The starting design was an 81-residue helical minibinder directed against a DUF2513 domain-containing protein from Bacillota. All structures and outcomes described here were computed, not measured.

Target sequence: MRLNPDCVRDTLLYLEEQLAINCKDNTFEFITLSQVTECMLIKYKNKYTEEDIWYTIYNLRQVHFIEGKFNDTGNHKMILCNIENITWNGHQFLETIRPNTIWEAVKNKAKQIGGISISGLSIISSSVIQGLASNPDFIQSIVDKMK

Starting binder sequence: MLPKEKKKLKKFIKLGKKALKEYPKEQKRFERLVKKIVKAFEEGGKKDPTLQDVVLKLLQQKGAFPSHIIRIIYLVYKEVE

Predicted structure:
């Protein structure tokens, strides 16, 4: 099964939106796998399959970008999957890939490498941001716009 | 709500009630929550909400439905959309 990078980004954005709504009600409730799956299918008009969404959630758990109550028993993955929060590392990753221009650069680099994992996307996004911050032409273009 | 979306909403409610016939508690909850969500949109929510807006709000209700009912509601939405 191959990870879908756009599904990773959209799943984190969806979870951020839903968890923030719960904070406004002064409750910290979980989001179930069924809620994420079916709502993502509807919101994104079936851009992602159920398998894309499940694999995304599983991988986000494995790198600890999301937390909650999880249980995988024997050969049955995600028997319990109640998502309670995006972790600090999950938020940091989301912030690096949130701008569309950064995200397109990250995806292009990941395609050239020929393999995708969340850890790989995180490394690539950090490298893309460091390259932009180190580019004299990029820094000069910002200075020019401030004049 | 635009007339095209109102027609879809009426069909969604009709098919949803039919699909939930074997689950009378969940059927009643489905009807009540849809009515509440539509009323909330009319009273100050999004102008010209769509069926998608209503169904997303419905499925996002915490503790409202077990997973097999969420799946049924999704399948009814797919038939109507």
């Amino acid at each position: 099964m191959r990870l879908n990078p756009d599904c990773v980004r959209d799943t984190l954005l969806y979870l951020e939106e839903q968890l923030a709504i719960n904070c406004k009600d002064n409750t910290f409730e979980f989001i179930t796998l069924s809620q994420v799956t079916e709502c993502m299918l509807i919101k994104y008009k079936n851009k992602y399959t159920e398998e894309d969404i499940w694999y995304t959630i599983y991988n986000l758990r494995q790198v600890h970008f999301i937390e909650g109550k999880f249980n995988d028993t024997g050969n049955h993955k995600m028997i319990l999957c109640n998502i309670e929060n995006i972790t600090w590392n999950g938020h940091q990753f989301l912030e690096t890939i949130r701008p569309n221009t950064i995200w397109e650069a990250v995806k292009n680099k990941a395609k050239q490498i020929g393999g995708i994992s969340i850890s790989g996307l995180s490394i690539i996004s950090s490298s893309v941001i460091q390259g932009l911050a180190s580019n004299p032409d990029f820094i000069q273009s910002i200075v020019d716009k401030m004049k | 709500m635009l007339p095209k979306e109102k027609k879809k909403l009426k069909k969604f409610i009709k098919l949803g009630k039919k699909a939930l016939k074997e689950y009378p508690k969940e059927q009643k909850r489905f009807e009540r929550l849809v009515k509440k969500i539509v009323k909330a949109f009319e009273e100050g929510g999004k102008k010209d909400p769509t069926l998608q807006d209503v169904v997303l709000k419905l499925l996002q209700q915490k503790g409202a439905f077990p997973s097999h009912i969420i799946r049924i509601i999704y399948l009814v939405y797919k038939e109507v959309e």

The binder faced the target with its third and fourth helices. From helix 3, L56 rested against target C39, I42 and K43, while Q52 and Q60 made hydrogen bonds on either side. In the following loop, K62 lay against target E29. From helix 4, I70, Y74 and Y77 covered target S34, E38, L41 and I42, and R71 formed salt bridges with target E38 and E50. Each trial made substitutions in the best design so far, called the reference.

## Trial 1: Q52D and Q60E

Binder Q52 lay against target I42 and hydrogen-bonded to its backbone; Q60 bonded to target Y14 and touched Q18. Predicted binding by the Q52D/Q60E variant surpassed that of the starting design, and it became the reference.

D52 formed a salt bridge with target K45. E60, whose carboxylate is a strong hydrogen-bond acceptor, bonded to target Y14 and Q18 and reached C39. Binder K62 also engaged target Q18 and I31, while K78 lost a hydrogen bond to target N46. Either new acid could have contributed to the gain.

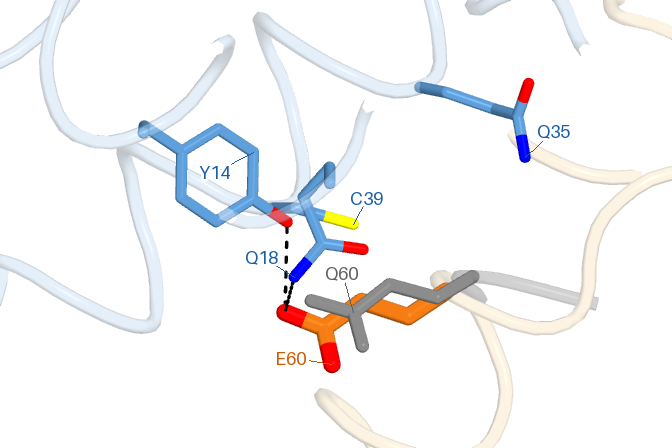
Q60E with target Y14, Q18, Q35 and C39, showing the old side chain in gray, the new one in orange and target residues in blue. Each close-up shows one of several predicted models, with close polar atoms joined by dashes; some don't hold up in repeat predictions, and the text doesn't count them.

## Trial 2: K62E

Binder K62 touched target I31 and hydrogen-bonded to Q18, including its backbone. With K62E, the binder was expected to bind much less strongly. No reliable placement on the target emerged. Glutamate cannot donate hydrogen bonds as lysine does, and nearby target E29 may have repelled it.

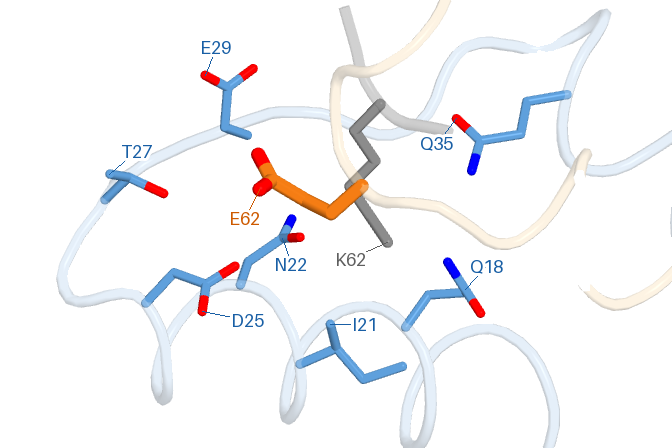
K62E with target residues including Q18, D25, E29 and Q35.

## Trial 3: K62L

K62L placed a hydrophobic side chain at the same position, beside target Q18 and I31. According to the model, it greatly diminished binding, and the complex could not be placed with confidence. Since leucine brings no opposing charge, the loss of lysine's long, positively charged donor was the likelier common cause.

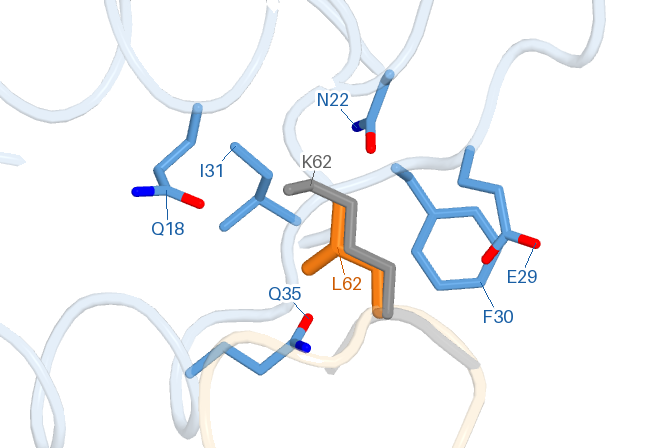
K62L with target residues including Q18, E29, F30 and I31.

## Trial 4: E60Y

E60Y replaced the glutamate that bonded to target Y14 and Q18 and touched C39. The predicted outcome was a large loss of affinity, with no dependable pose. The aromatic ring was probably too bulky for this site and a poor replacement for a carboxylate.

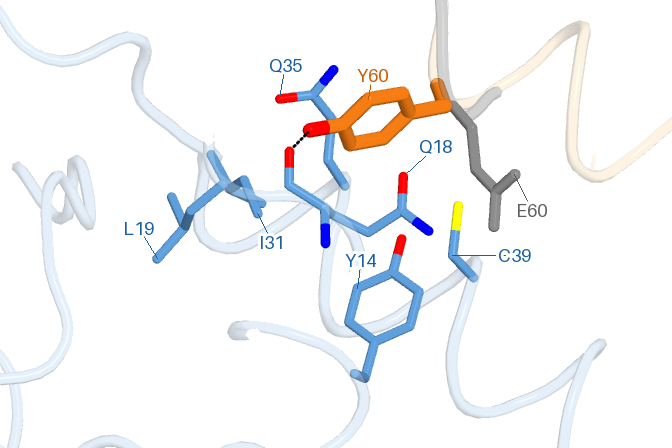
E60Y with target residues including Y14, Q18, Q35 and C39.

## Trial 5: L56Q and E81R

Binder L56 nestled against target C39 and K43, whereas the terminal E81 only grazed target N46. Modelled binding by the L56Q/E81R variant trailed far behind that of the reference, and its position was uncertain. A polar amide at a largely nonpolar contact was the likelier cause, although E81R was not tested alone.

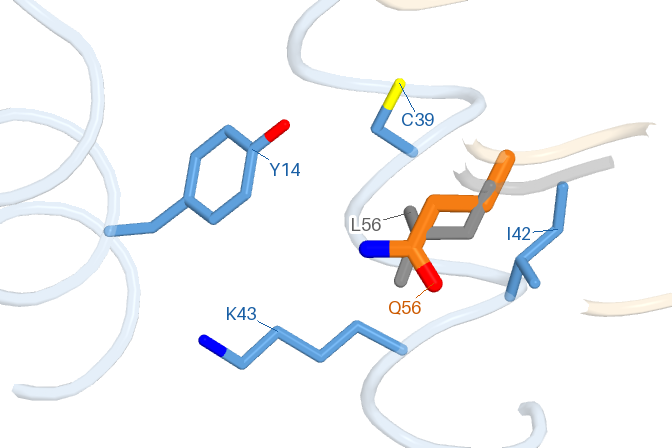
L56Q with target Y14, C39, I42 and K43.

## Trial 6: L56M, L59I, E60K and K78R

These substitutions altered binder L56 at target C39 and K43, L59 with its backbone hydrogen bond to target Q35, E60 at target Y14 and Q18, and K78 at the fringe of target N46. So changed, the binder was predicted to bind far more weakly and found no convincing pose. E60K, which turned an acceptor into a donor of opposite charge, was a plausible cause, but its effect was not isolated.

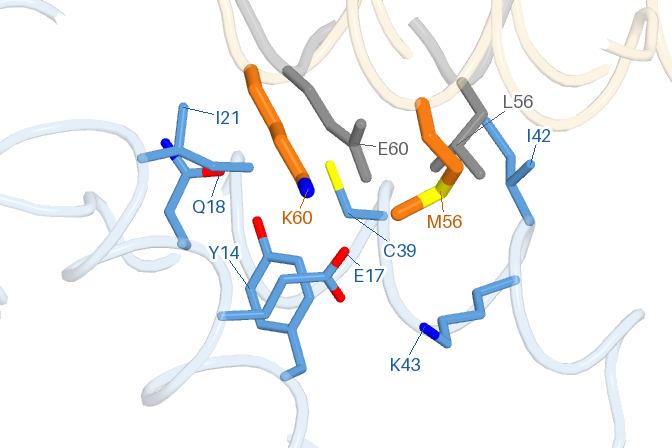
E60K and L56M with target residues including Y14, Q18, C39 and I42.

## Trial 7: V55F, K62Q, I70Y and K78T

Binder V55 touched target I42, K62 bonded to target Q18, I70 lay along target S34, Q35 and E38, and K78 brushed target N46. The model indicated that replacing them together sharply reduced binding, and it gave no trustworthy complex. Losing K62 might have sufficed, but the rings at 55 and 70 could also have crowded the interface.

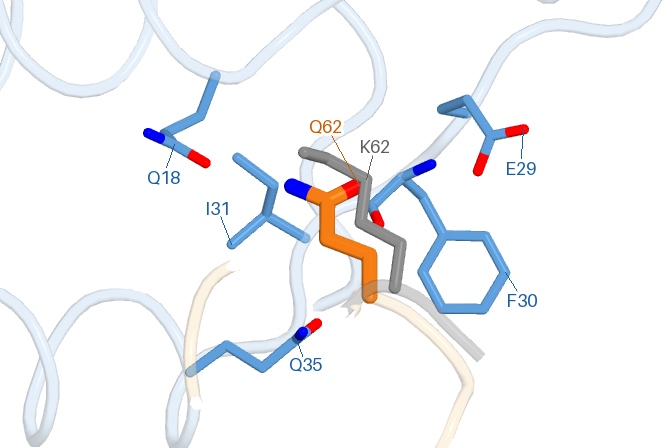
K62Q, laid onto the earlier design's pose, with target residues including Q18, E29 and I31.

## Trial 8: L56T, Q61H, K62F and Y74R

Besides binder L56, at target C39 and K43, and K62, at target Q18 and I31, this trial replaced Q61, which skimmed target Q35, and Y74, which covered target E38, L41 and I42. The computed result was a steep fall in affinity, without a credible binding mode. Nonpolar and polar contacts were disturbed together, so no single cause could be assigned.

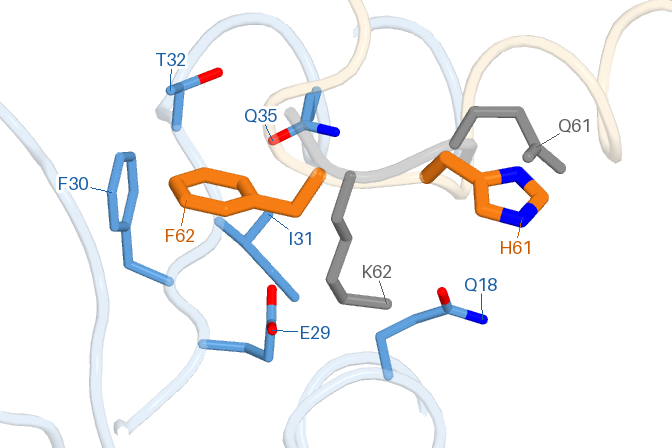
K62F and Q61H, laid onto the earlier design's pose, with target residues including Q18, F30, I31 and Q35.

## Trial 9: E22K

Binder E22 sat in a loop with no persistent target contact. Predicted binding by the E22K variant exceeded that of the reference, and the substitution was carried forward. K22 did not engage the target either, so direct contacts did not explain the gain.

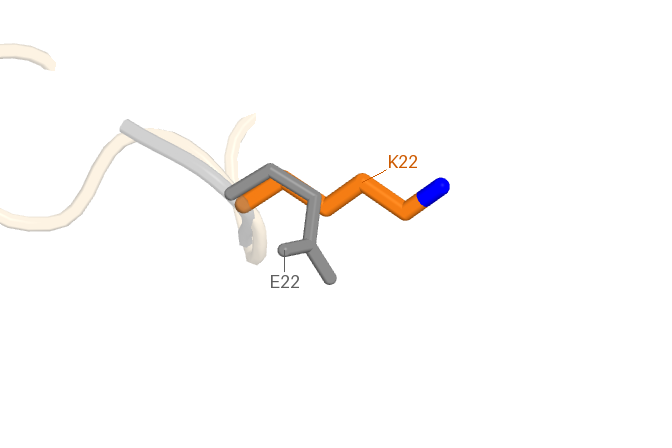
E22K, with no target residue close enough to be drawn.

## Trial 10: E60N

Binder E60 touched target Y14, Q18 and C39, bonding to Y14 and Q18. Given E60N, the binder was expected to bind less strongly.

Asparagine kept those hydrogen bonds but no longer reached target C39. Binder K62 also lost its bond to the target Q18 backbone, and S67 its bond to target S34. The shorter, neutral side chain may have shifted the fit enough to loosen these neighbouring contacts.

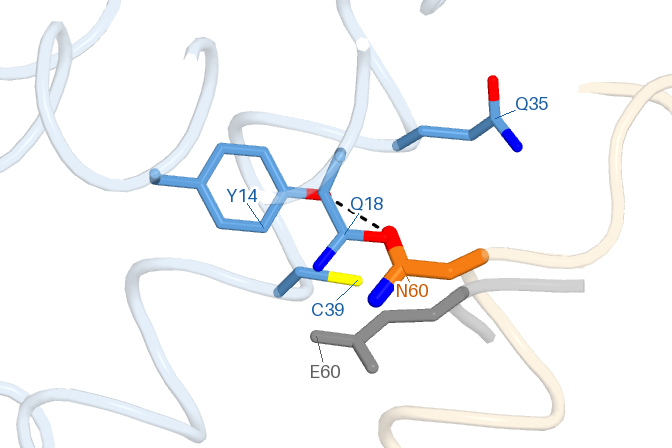
E60N with target Y14, Q18, Q35 and C39.

## Trial 11: D52E, K62F, R71K and Y74F

Binder D52 paired with target K45, and K62 bonded to the target Q18 backbone. R71 bridged to target E38 and E50, and Y74 covered target E38, L41 and I42. By the model's account, the four substitutions weakened binding greatly.

E52 and F74 preserved their predecessors' contacts, but K71 scarcely reached the target's acids. F62 leaned on target E29 and F30 without bonding to Q18. Binder V55 also drew away from target I42, and E60 from target C39. Earlier results at position 62 made K62F a leading suspect.

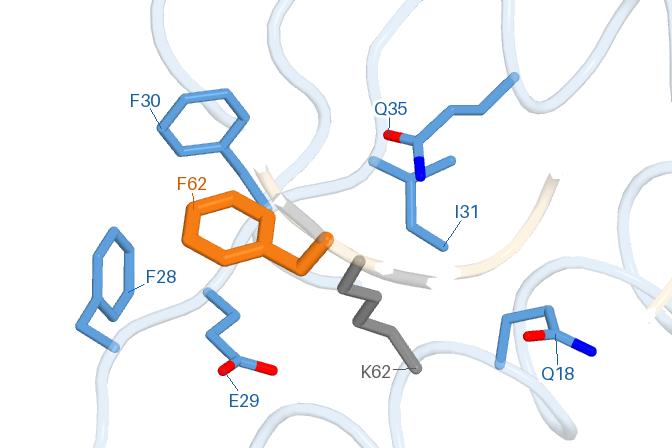
K62F with target residues including Q18, E29, F30 and I31.

## Trial 12: L56E

L56E alone replaced the leucine seated against target C39, I42 and K43. The prediction was a large loss of affinity, with no settled pose. Although target K43 offered a possible partner, burying a carboxylate beside C39 and I42 was probably too costly. This position appeared to need a hydrophobic side chain.

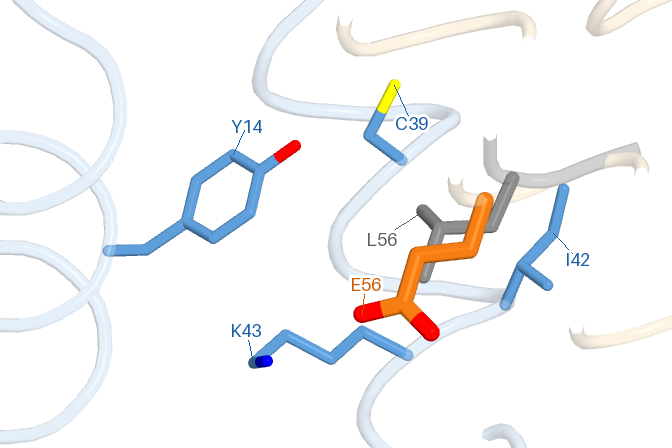
L56E, laid onto the earlier design's pose, with target Y14, C39, I42 and K43.

## Trial 13: D52E, L56K, K62E and R71E

This trial changed binder D52 at target K45, L56 at target C39, I42 and K43, K62 at the target Q18 backbone, and R71 at target E38 and E50. The variant's computed binding fell far short of the reference, and its placement was unresolved. K62E had been damaging by itself; a charge at 56 and an acid facing target acids probably added to the mismatch.

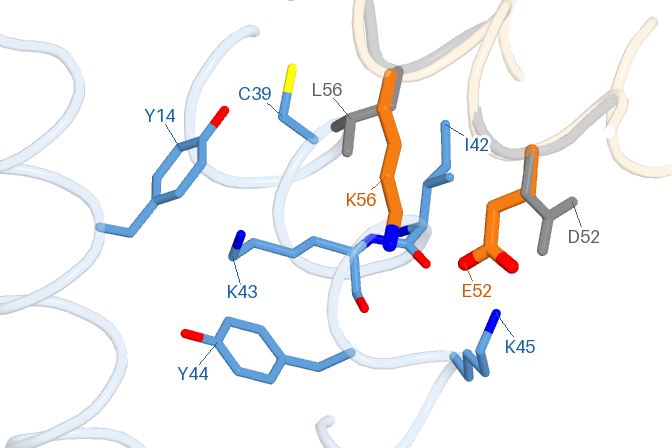
L56K and D52E, laid onto the earlier design's pose, with target residues including C39, I42, K43 and K45.

## Trial 14: Y77N

Binder Y77, on helix 4, rested against target I42. With Y77N, the binder was predicted to hold the target less tightly. Asparagine made only glancing contact with the isoleucine, suggesting that a small polar group left this hydrophobic surface poorly covered.

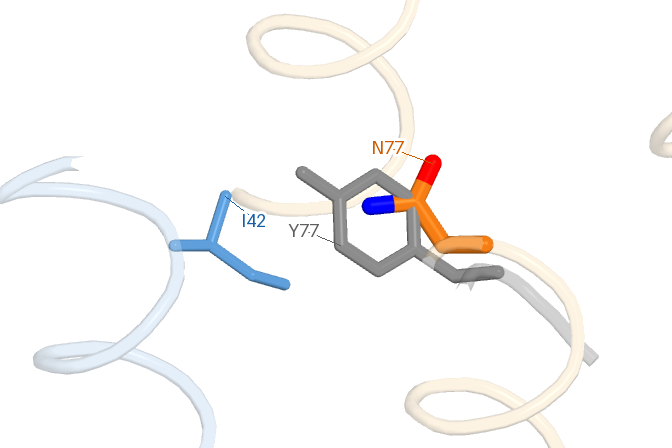
Y77N with target I42.

## Trial 15: G16A and E60Q

Binder G16, in helix 1, had no lasting target contact, while E60 bonded to target Y14 and Q18. The model suggested that G16A with E60Q diminished binding.

A16 remained away from the target. Q60 still reached target C39 and bonded to Y14, but lost the hydrogen bond to Q18. This hinted that the carboxylate mattered as well as side-chain length, though an effect of G16A could not be excluded.

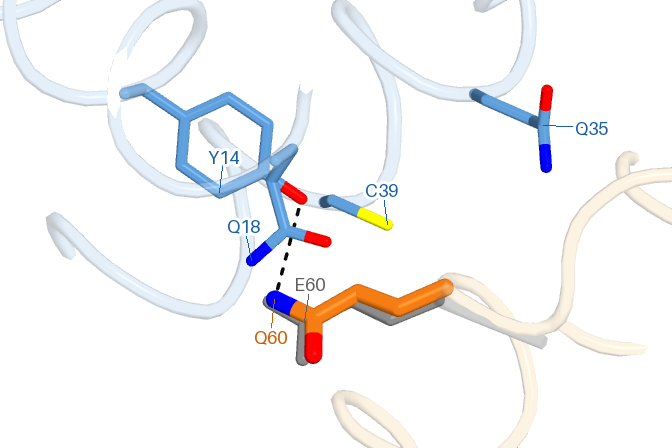
E60Q with target Y14, Q18, Q35 and C39.

## Trial 16: E60N and Y77K

Binder E60, at target Y14, Q18 and C39, was replaced together with Y77, at target I42. The expected outcome was a loss of affinity.

N60 kept a hydrogen bond only to target Y14, and binder L59 took up contact with target C39. K77 still lay against target I42, presumably through its aliphatic stem. Because E60N was unfavorable alone, the effect of Y77K remained unclear.

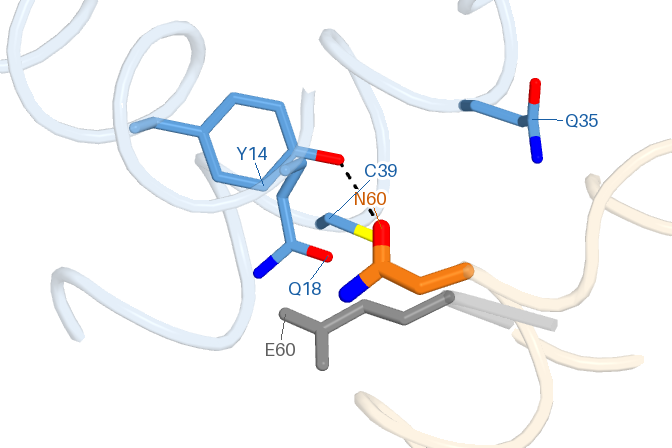
E60N with target Y14, Q18, Q35 and C39.

## Trial 17: R29K, G63N, R71K and Y74F

Binder R29, in helix 2, and G63, in a loop, made no consistent target contact. R71 formed salt bridges with target E38 and E50, and Y74 covered target E38, L41 and I42. Predicted binding by this variant surpassed that of the reference, and all four substitutions were kept.

K29 stayed clear of the target, N63 brushed target F30, and K71 only grazed target S34 and E38. F74 retained the ring's contacts, and binder E81 gained a salt bridge with target K45. No one substitution could be credited, but the R71 salt bridges and Y74 hydroxyl appeared dispensable. Since trial 11 shared R71K and Y74F, its loss more likely arose from K62F or D52E.

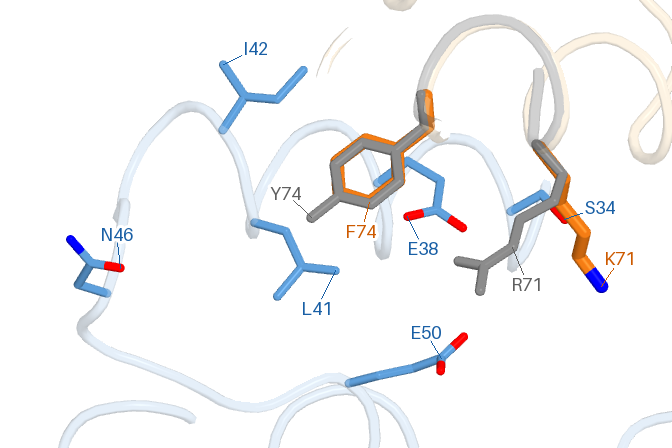
Y74F and R71K with target residues including E38, L41, I42 and E50.

## Trial 18: S67Q and E81Q

Binder S67 hydrogen-bonded to target S34, and E81 paired with target K45. Carrying S67Q and E81Q, the binder was predicted to bind much less strongly.

Q67 touched target S34 without bonding to it, and binder I70 lost contact with that residue. Q81 no longer engaged the target. The longer side chain at 67 may have pushed helix 4 outward, but its effect could not be separated from the lost salt bridge.

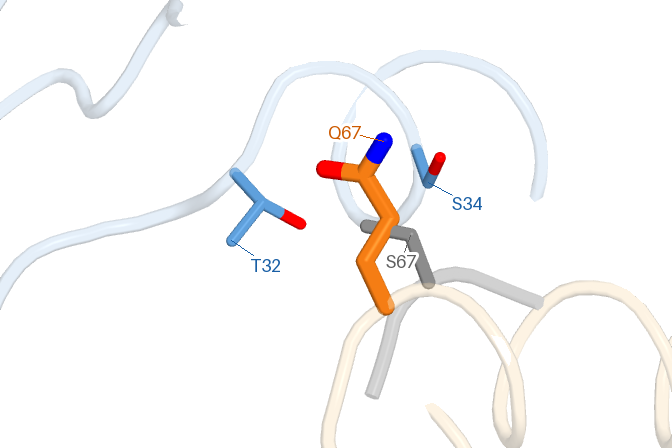
S67Q with target T32 and S34.

## The final design

The best design came from trial 17 and carried E22K, R29K, Q52D, Q60E, G63N, R71K and Y74F. Its predicted binding was far stronger than that of the starting design, and its interface was modelled with confidence.

Final binder sequence: MLPKEKKKLKKFIKLGKKALKKYPKEQKKFERLVKKIVKAFEEGGKKDPTLDDVVLKLLEQKNAFPSHIIKIIFLVYKEVE

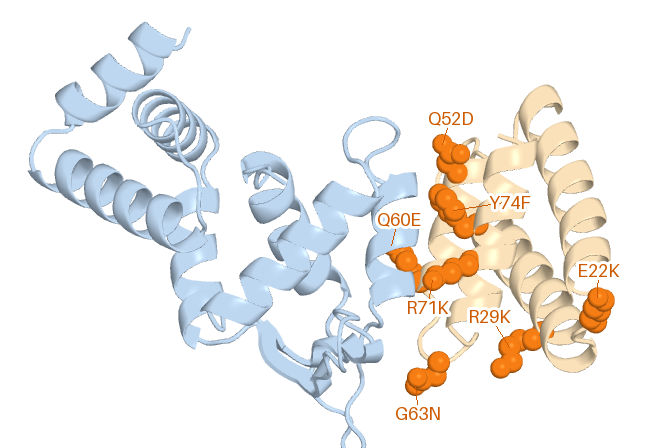
The final complex, with the target in pale blue, the binder in pale orange and the side chains that differ from the start as orange spheres.

The predictions favored a hydrophobic centre around target I42, supplied by binder V55, L56, F74 and Y77, with I70 extending along target S34, Q35 and E38. Leucine suited position 56, where every replacement appeared in a poorer variant, and position 77 did better with tyrosine than with small, polar asparagine.

Around this centre, they favored specific polar partners: glutamate at 60 to accept hydrogen bonds from target Y14 and Q18, and lysine at 62 to donate one to the target Q18 backbone. Acids at 52 and 81 facing target K45, and a small hydroxyl at 67 facing target S34, were also favored, on evidence from combined substitutions only. The changes most clearly disfavored were an acid at 56, a bulky ring or shorter amide at 60, and replacement of the lysine at 62.